The target is a putative pre-16S rRNA nuclease from the Terrabacteria group.

Target sequence: MRYLGLDLGTRTLGISLSDITKTIANTYKTIRFNEGDYLFLISQLKKIIEDEEIDKIVLGFPKNMNNTIGQRAEETILFKRMLEDACKIEVILQDERLTTVEANNYMINADMSRKKRKEKIDTLAANIILQTYLDKMKGR

Starting minibinder sequence: MSPALRIMKNAAKYDPITEEEIDLFVSVIKGAFGGKYAEKLRKLKEMGKSEKVYKELKKIFKESKSEEEAQERVDKALDELLKEQ

Computed backbone of the complex, before any changes:
């Protein structure tokens, strides 16, 4: 079974997928949607959850930099509740402030095969969200 | 307008045809209220009233101007549906 990573934007949902060993996150799909149309997104995610045998979702959580809850964070919490109830799956909030830029810079600066890494480094935010969670769970 | 009300109004624009689509709509709404209506919605589904629930919720979310108004109307509508045969 795999984990799914989600980056909920205003008009796009970025989706990443772990391998079976839950070690590597890869970009999977981006779904465009009309602003606020979470029912549509959840209908699509329900199919993906069944088809890819997903057992946990990692959803980016956009707190303000001062650690306060803004409107985007409130919408994300609402989306989490809707998704959990409709799909009967655990949804974990992953703090996006864990510096998507810092994680990208770390991978860029530490890696010798930069050209092939460009595609992975240019991955959607959903990939970084999921990879950060996977690394944290393995003590990294 | 609160984020929850805006999202429910967006959901209310759909005209689901299948039982599966109606069930998805109701489940999304249940989650949006944090499970407050979970038991009532479960009972109404067992009574075969899912379509009536959908129609009432759609009307409420289209018409309501605040989350507080919507919740009050949902309370009343679900209780009335539970009283019917």
């Amino acid at each position: 079974m795999r984990y799914l990573g989600l980056d909920l934007g205003t008009r796009t949902l970025g989706i990443s997928l772990s391998d079976i060993t839950k070690t590597i996150a890869n970009t999977y799909k981006t779904i465009r949607f009309n602003e606020g149309d979470y029912l549509f997104l959840i209908s699509q995610l329900k199919k993906i959850i069944e088809d890819e045998e997903i057992d946990k979702i990692v959803l980016g959580f956009p707190k303000n930099m001062n650690n306060t809850i803004g409107q985007r964070a409130e919408e994300t919490i609402l989306f989490k509740r809707m998704l959990e109830d409709a799909c009967k799956i655990e949804v974990i909030l992953q703090d996006e402030r864990l510096t998507t830029v810092e994680a990208n810079n770390y991978m860029i600066n530490a890696d010798m095969s930069r050209k092939k890494r460009k595609e992975k480094i240019d991955t959607l935010a959903a990939n970084i969200i999921l990879q950060t969670y996977l690394d944290k769970m393995k003590g990294r | 307008m609160s984020p929850a009300l805006r999202i429910m109004k967006n959901a209310a624009k759909y005209d689901p045809i299948t039982e599966e689509e109606i069930d998805l709509f109701v489940s999304v709404i249940k989650g949006a209220f944090g499970g407050k209506y979970a038991e009532k919605l479960r009972k109404l589904k067992e009574m075969g009233k899912s379509e009536k629930v959908y129609k009432e919720l759609k009307k409420i979310f289209k018409e309501s101007k605040s989350e507080e108004e919507a919740q009050e109307r949902v309370d009343k509508a679900l209780d009335e549906l539970l009283k019917e045969q």

Every structure and binding effect described here is a computed prediction, and nothing has been measured.

The first candidate, P3→I/I7→V/N10→T, is predicted to strengthen binding greatly. All three substitutions sit in the binder's first helix. I3 lies against target Q71 and E75, as the proline did, and the smaller V7 still reaches target Y38, L78 and M82. T10 gives up a hydrogen bond to the backbone of target E35, keeps touching G36 and adds D37. With so little change in contacts, the gain may reflect a snugger fit of the short, branched side chains, though none can be credited alone. This candidate becomes the parent, the design on which further substitutions are made.

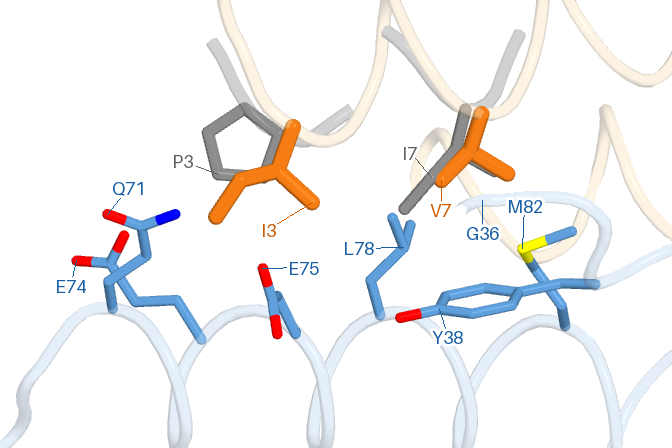
I7→V and P3→I near target Y38, Q71, E75, L78 and M82, with old side chains in gray, new ones in orange and target residues in blue. Here and below, any dashes link polar atoms that lie close in one sampled model; the text counts only contacts that most of the models share.

With L24→I/V28→L/G34→M, predicted binding is stronger again. In the second helix, I24 keeps the leucine's contacts with target L39 and S43 and extends to I42 and K46. L28 stays on target L39 and M82 but leaves I42. In the following loop, methionine lies against target R81, which glycine only grazed. Elsewhere, binder R6 gains a salt bridge to target E35 and binder S27 a hydrogen bond to target D85, while V7 and A32 lose contact with target L78 and M82, respectively. Broader nonpolar coverage plausibly contributes, and all three substitutions are carried forward.

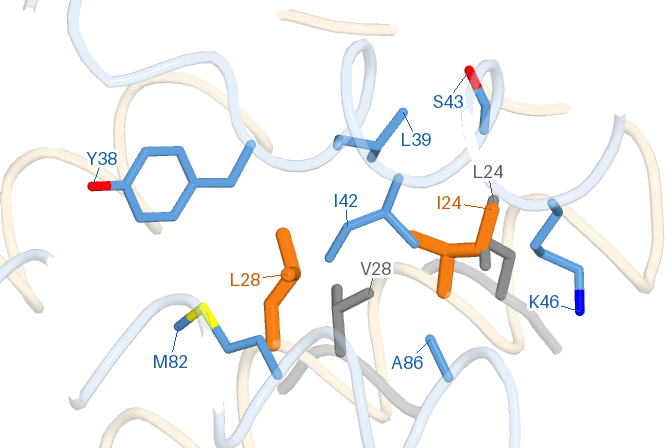
L24→I and V28→L beside target L39, I42, S43, K46 and M82.

A4→V/K30→I/S50→M is predicted to strengthen binding. V4, in the first helix, rests on target L78, which alanine hardly reached. K30, in the second helix, formed a salt bridge with target D85 but also sat near the like charge of target K88. Isoleucine gives up both and simply lies against D85, so that salt bridge appears dispensable. Position 50, in the fourth helix, has no lasting target contact either way. Binder R6 also settles against target E35 and G36. This candidate is the new parent.

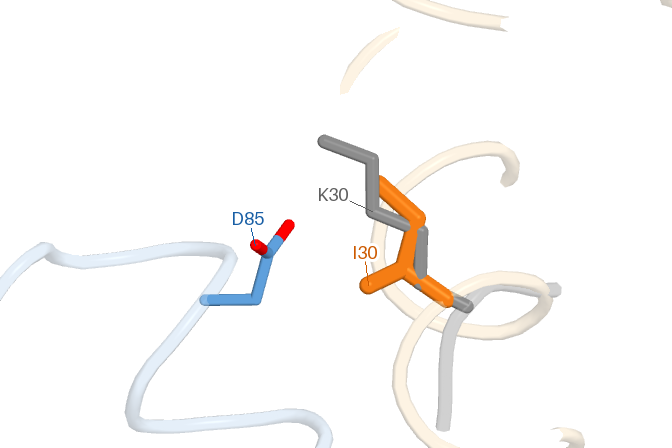
K30→I next to target D85.

Predicted binding is much weaker for V4→L/R6→Y/Y14→H. Although longer than valine, L4 loses target L78, and Y6 takes up that leucine instead of the E35–G36 loop contacted by arginine. In the binder's loop, H14 preserves tyrosine's hydrogen bond to target D37 but no longer covers L39. Binder I3, V7 and A11 lose contacts too, suggesting that the first helix has shifted, and a new contact between binder F25 and target L39 does not compensate. The parent stays.

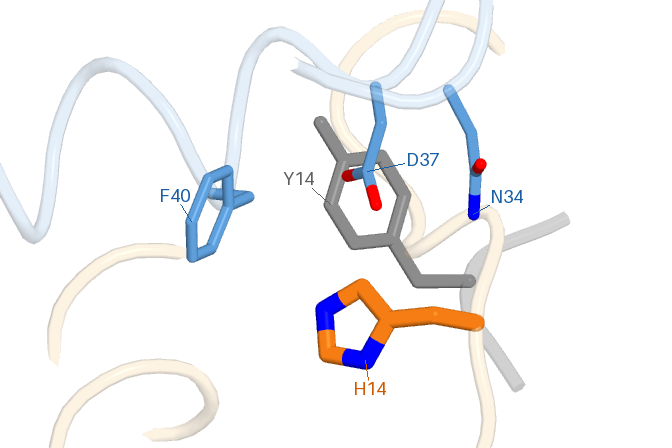
Y14→H near target N34, D37 and F40, with the parent laid onto the candidate's pose.

I3→P/T10→N/L41→I is predicted to weaken binding sharply, and no reliable bound arrangement emerges. It restores two starting residues, replacing I3 on target E75 and L78 and T10 on target G36 and D37. Binder position 41, in the third helix, has no lasting target contact. The result fits a preference for isoleucine and threonine in the first helix, but a disturbance of the binder's own fold at 41 cannot be excluded.

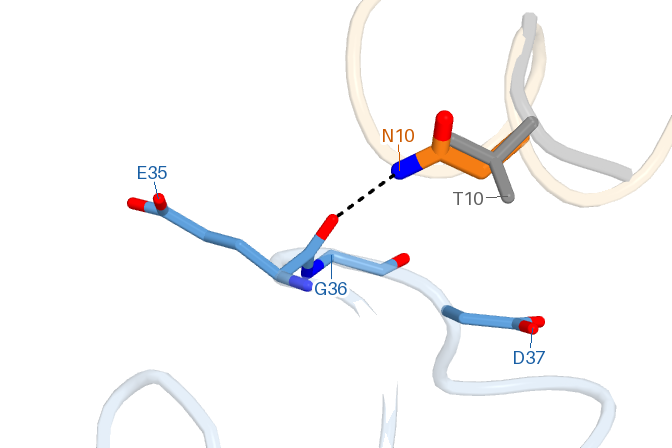
T10→N beside target E35, G36 and D37.

For I3→L/I24→T/L28→Y, predicted binding is far weaker, with no dependable placement on the target. Leucine changes the shape offered to target E75 and L78. Threonine brings a hydroxyl to where I24 covers target L39 and I42, and tyrosine puts a large ring where L28 meets target L39 and M82. Added polarity and bulk could both be costly on this hydrophobic patch.

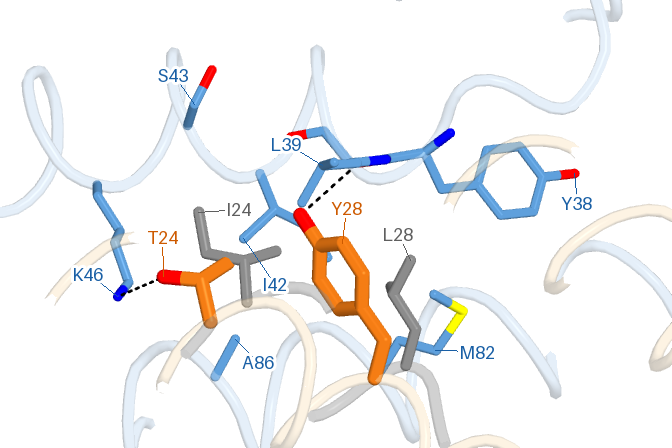
L28→Y and I24→T among target L39, I42, K46 and M82.

A11→P/F25→L/I30→R also gives much weaker predicted binding, and its position on the target is uncertain. In the parent, A11 sits against target L39, which F25 only brushes, and proline at 11 would probably distort the first helix. Arginine at 30 could in principle pair with target D85, but it also restores a positive charge near target K88.

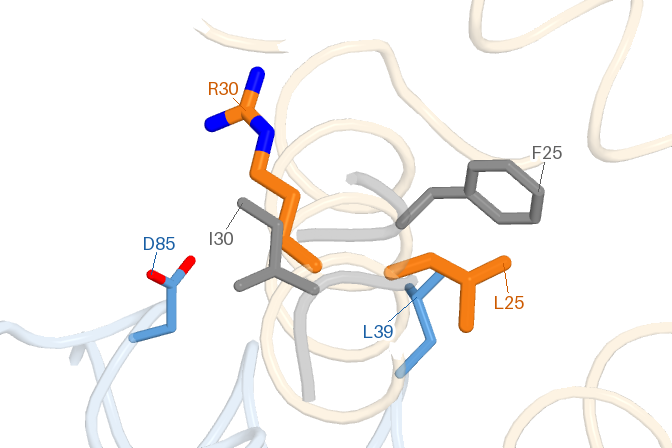
I30→R and F25→L near target D85 and L39, with the candidate laid onto the parent's pose.

V4→S/S27→T/M34→N is predicted to weaken binding substantially and yields no trustworthy complex. Small polar residues replace the valine on target L78 and the methionine on target R81, likely reducing nonpolar contact. The parent's S27 hydrogen-bonds to target D85 and the backbone of A86. Threonine retains a hydroxyl, but its extra methyl may be hard to fit there.

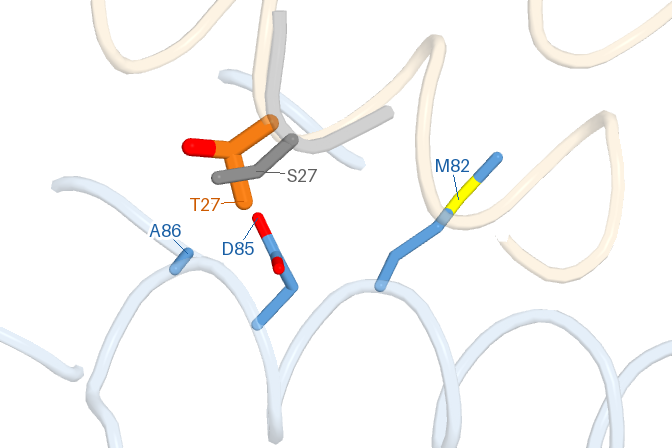
S27→T near target M82, D85 and A86, with the candidate laid onto the parent's pose.

Predicted binding falls steeply with V7→T/E20→D/F25→L, leaving the binding mode unresolved. Threonine has nearly valine's shape but introduces a hydroxyl where V7 meets target G36, Y38 and M82, perhaps without a partner for it. In the second helix, aspartate shortens the side chain that lies along target K46. F25 has little target contact, so its replacement might act through the binder's own packing.

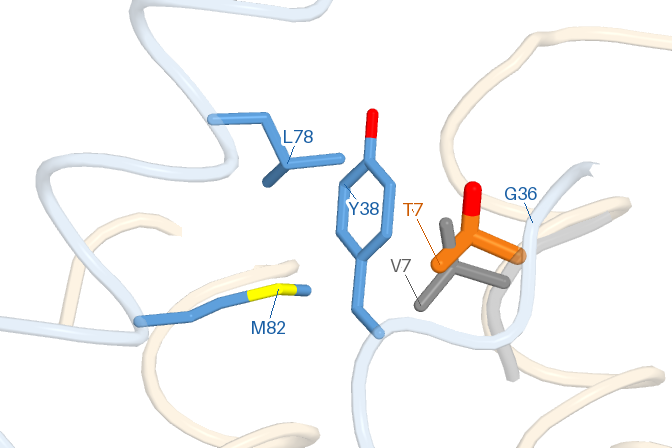
V7→T near target G36, Y38, L78 and M82, with the candidate laid onto the parent's pose.

S27→R/L28→Y/I30→T is predicted to weaken binding severely, and no convincing pose is found. All three lie in the second helix. A long arginine seems unlikely to reproduce serine's close hydrogen bonds to target D85 and A86, even though its charge complements D85. Tyrosine may again crowd target L39 and M82, while threonine offers D85 less nonpolar surface than isoleucine did.

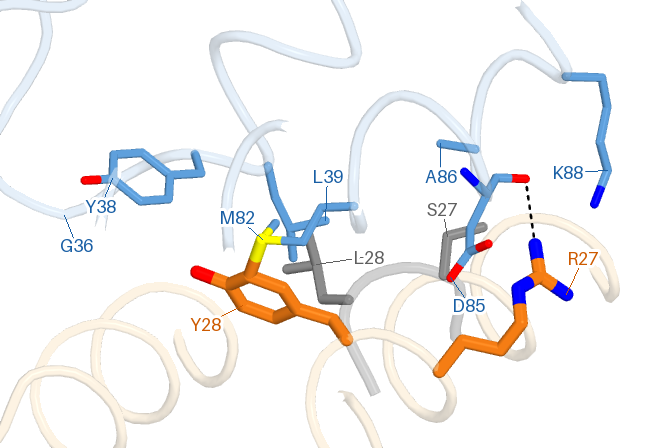
L28→Y and S27→R near target L39, M82, D85, A86 and K88.

With A11→V/S27→I/A32→V, predicted binding is far weaker and the complex is poorly defined. Each substitution enlarges a small residue: A11 on target L39, S27 on D85 and A86, and A32, which skims L78, R81 and M82. Extra hydrophobic bulk may hold the helices away from the target, and isoleucine cannot make serine's side-chain hydrogen bonds.

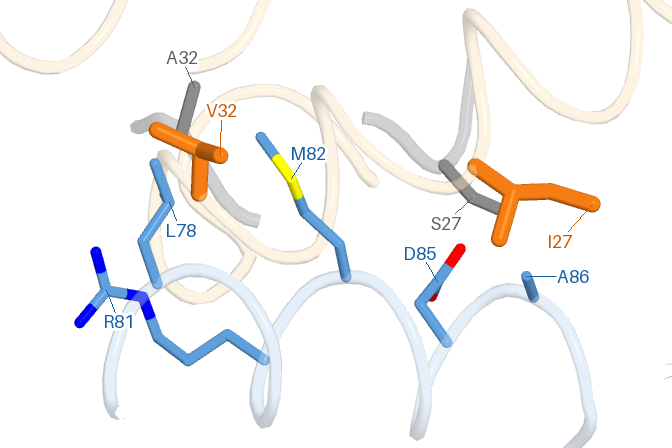
S27→I and A32→V near target L78, R81, M82, D85 and A86, with the candidate laid onto the parent's pose.

I3→T/I24→V/L28→I is predicted to weaken binding greatly. T3 keeps target E75 but loses L78, and V24 keeps target L39 and I42 but loses S43 and K46. I28 adds target I42 to the leucine's contacts with L39 and M82, yet binder R6 and V7 come away from the target's loop around G36. Even conservative substitutions can shrink the interface, which probably accounts for the loss.

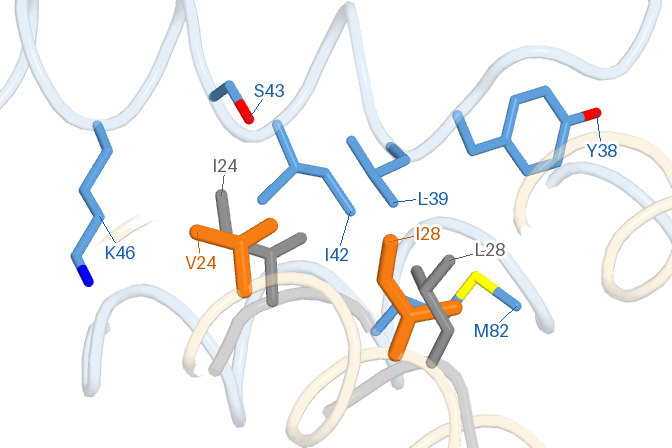
I24→V and L28→I beside target L39, I42, S43, K46 and M82.

Y14→H/S27→I/L28→F leaves predicted binding much weaker, without a credible docked structure. Histidine at 14 previously failed to cover target L39, and isoleucine again removes the hydroxyl that bonds to target D85 and A86. Phenylalanine tests a ring on target L39 and M82 without tyrosine's hydroxyl. The outcome is consistent with limited room at 28, although the other substitutions could explain it.

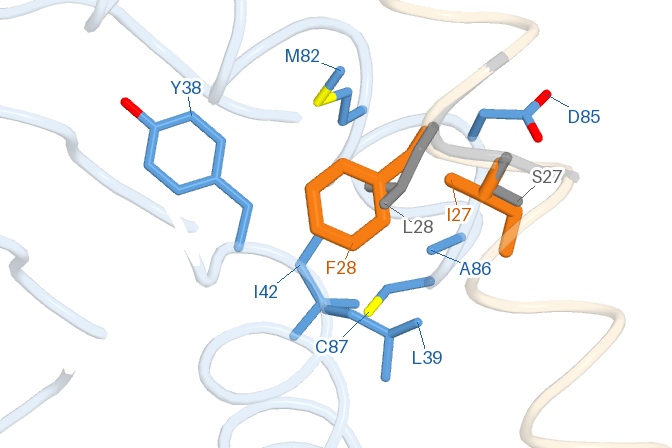
S27→I and L28→F near target L39, M82, D85 and A86, with the candidate laid onto the parent's pose.

R6→Y/I24→Y/A32→T is predicted to weaken binding by a wide margin, and where it would sit is unclear. It removes the arginine lying against target E35 and G36, and puts a bulky ring where I24 fits among target L39, I42, S43 and K46. Threonine adds size and polarity near target L78, R81 and M82. Crowding along the second helix is one plausible cause.

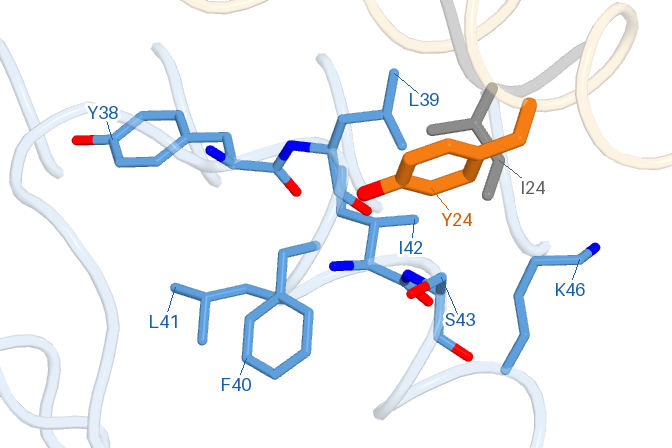
I24→Y near target L39, I42, S43 and K46, with the candidate laid onto the parent's pose.

Predicted binding is far weaker for V7→K/S27→A/G31→F, which finds no well-defined pose. Lysine brings a charge to valine's site by target Y38 and M82, and alanine drops the hydroxyl that engages target D85 and A86. The parent's G31 comes close enough for a backbone hydrogen bond with target R81, an approach that a phenyl ring would likely obstruct.

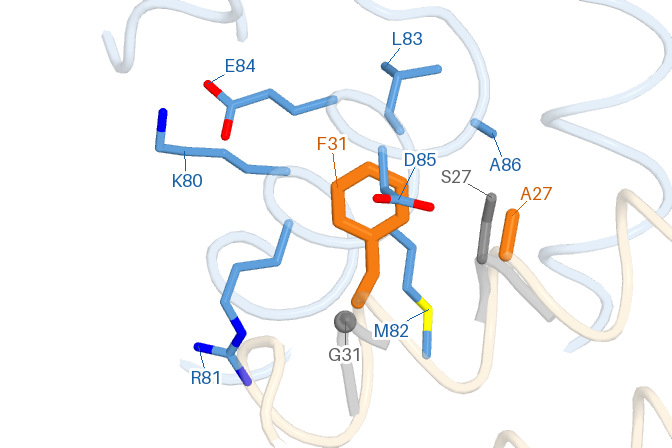
G31→F and S27→A near target R81, M82, D85 and A86, with the candidate laid onto the parent's pose.

R6→K/I24→T/L28→Y is likewise predicted to weaken binding markedly, with no reliable complex. Lysine preserves the positive charge beside target E35 and G36. The threonine and tyrosine appeared together in an earlier candidate with the same outcome, which casts suspicion on how that pair fits target L39, I42 and M82, though it is never tested alone.

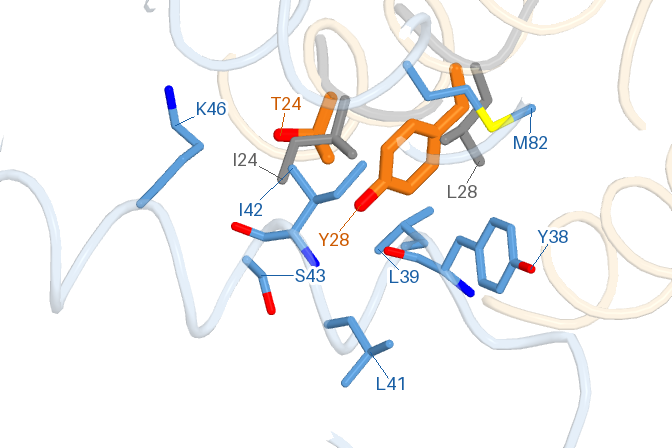
L28→Y and I24→T near target L39, I42, K46 and M82, with the candidate laid onto the parent's pose.

M8→V/E20→Q/I24→D gives much weaker predicted binding. Position 8, in the first helix, makes no lasting target contact before or after, and Q20 only grazes target K46, against which glutamate rested. D24 forms a salt bridge with K46 but abandons target L39, I42 and S43. Binder L28 picks up target Y38, while E21 loses target L39, and S27 and G31 lose their hydrogen bonds to target A86 and R81. The new ion pair appears to be a poor trade for hydrophobic contact.

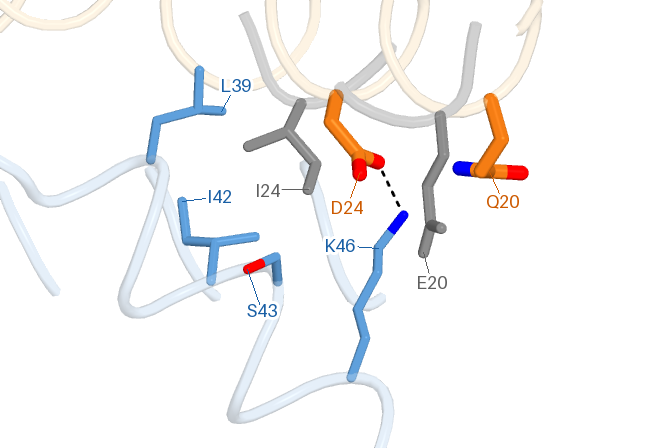
I24→D and E20→Q beside target L39, I42, S43 and K46.

Y14→F/I24→L/G31→K is predicted to weaken binding considerably, and its placement remains uncertain. Phenylalanine lacks the hydroxyl available for bonding to target D37. Leucine restores the starting residue at 24, which touched target L39 and S43 but not I42 or K46. Lysine adds bulk and a like charge where glycine approaches target R81. Any of these could contribute.

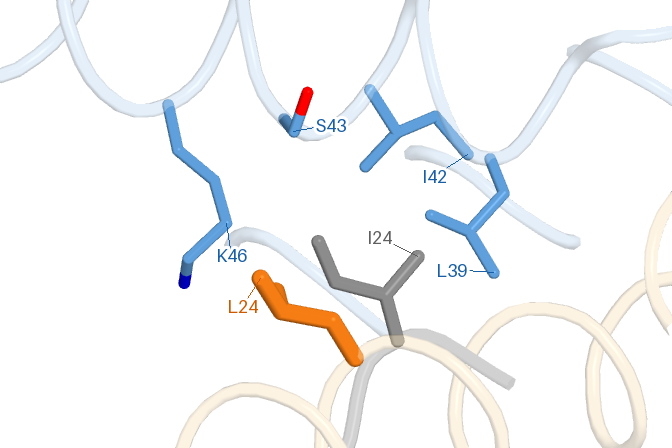
I24→L near target L39, I42, S43 and K46, with the candidate laid onto the parent's pose.

The best design overall is the third candidate, carrying P3→I/A4→V/I7→V/N10→T/L24→I/V28→L/K30→I/G34→M/S50→M. Its predicted binding is far stronger than that of the starting design, and its modelled interface is well defined.

Final sequence: MSIVLRVMKTAAKYDPITEEEIDIFVSLIIGAFMGKYAEKLRKLKEMGKMEKVYKELKKIFKESKSEEEAQERVDKALDELLKEQ

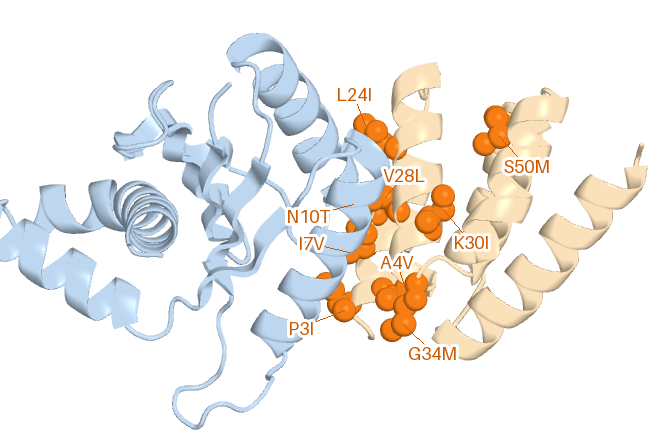
The whole final complex, with the target in pale blue, the binder in pale orange and side chains that differ from the start as orange spheres.

Because substitutions always came in groups, preferences at single positions are inferences. The predictions favor medium-sized aliphatic side chains over the target's hydrophobic surface: binder I24 and L28 across target L39, I42 and M82, binder I3 and V4 on target L78, and binder V7 on target Y38 and M82. Around that core, they favor T10 and R6 against the target's E35–D37 loop, I30 on target D85 and M34 on target R81. Binder Y14 both hydrogen-bonds to target D37 and covers L39, while E20 lies along target K46.

Where the binder comes closest, the predictions favor small residues: alanine at 11 and 32, glycine at 31 by target R81, and serine at 27 for hydrogen bonds to target D85 and A86. They argue against enlarging those residues, placing aromatic rings at 24 or 28, putting polar or charged groups at 7 or 24, and giving up hydrophobic contact to gain a salt bridge.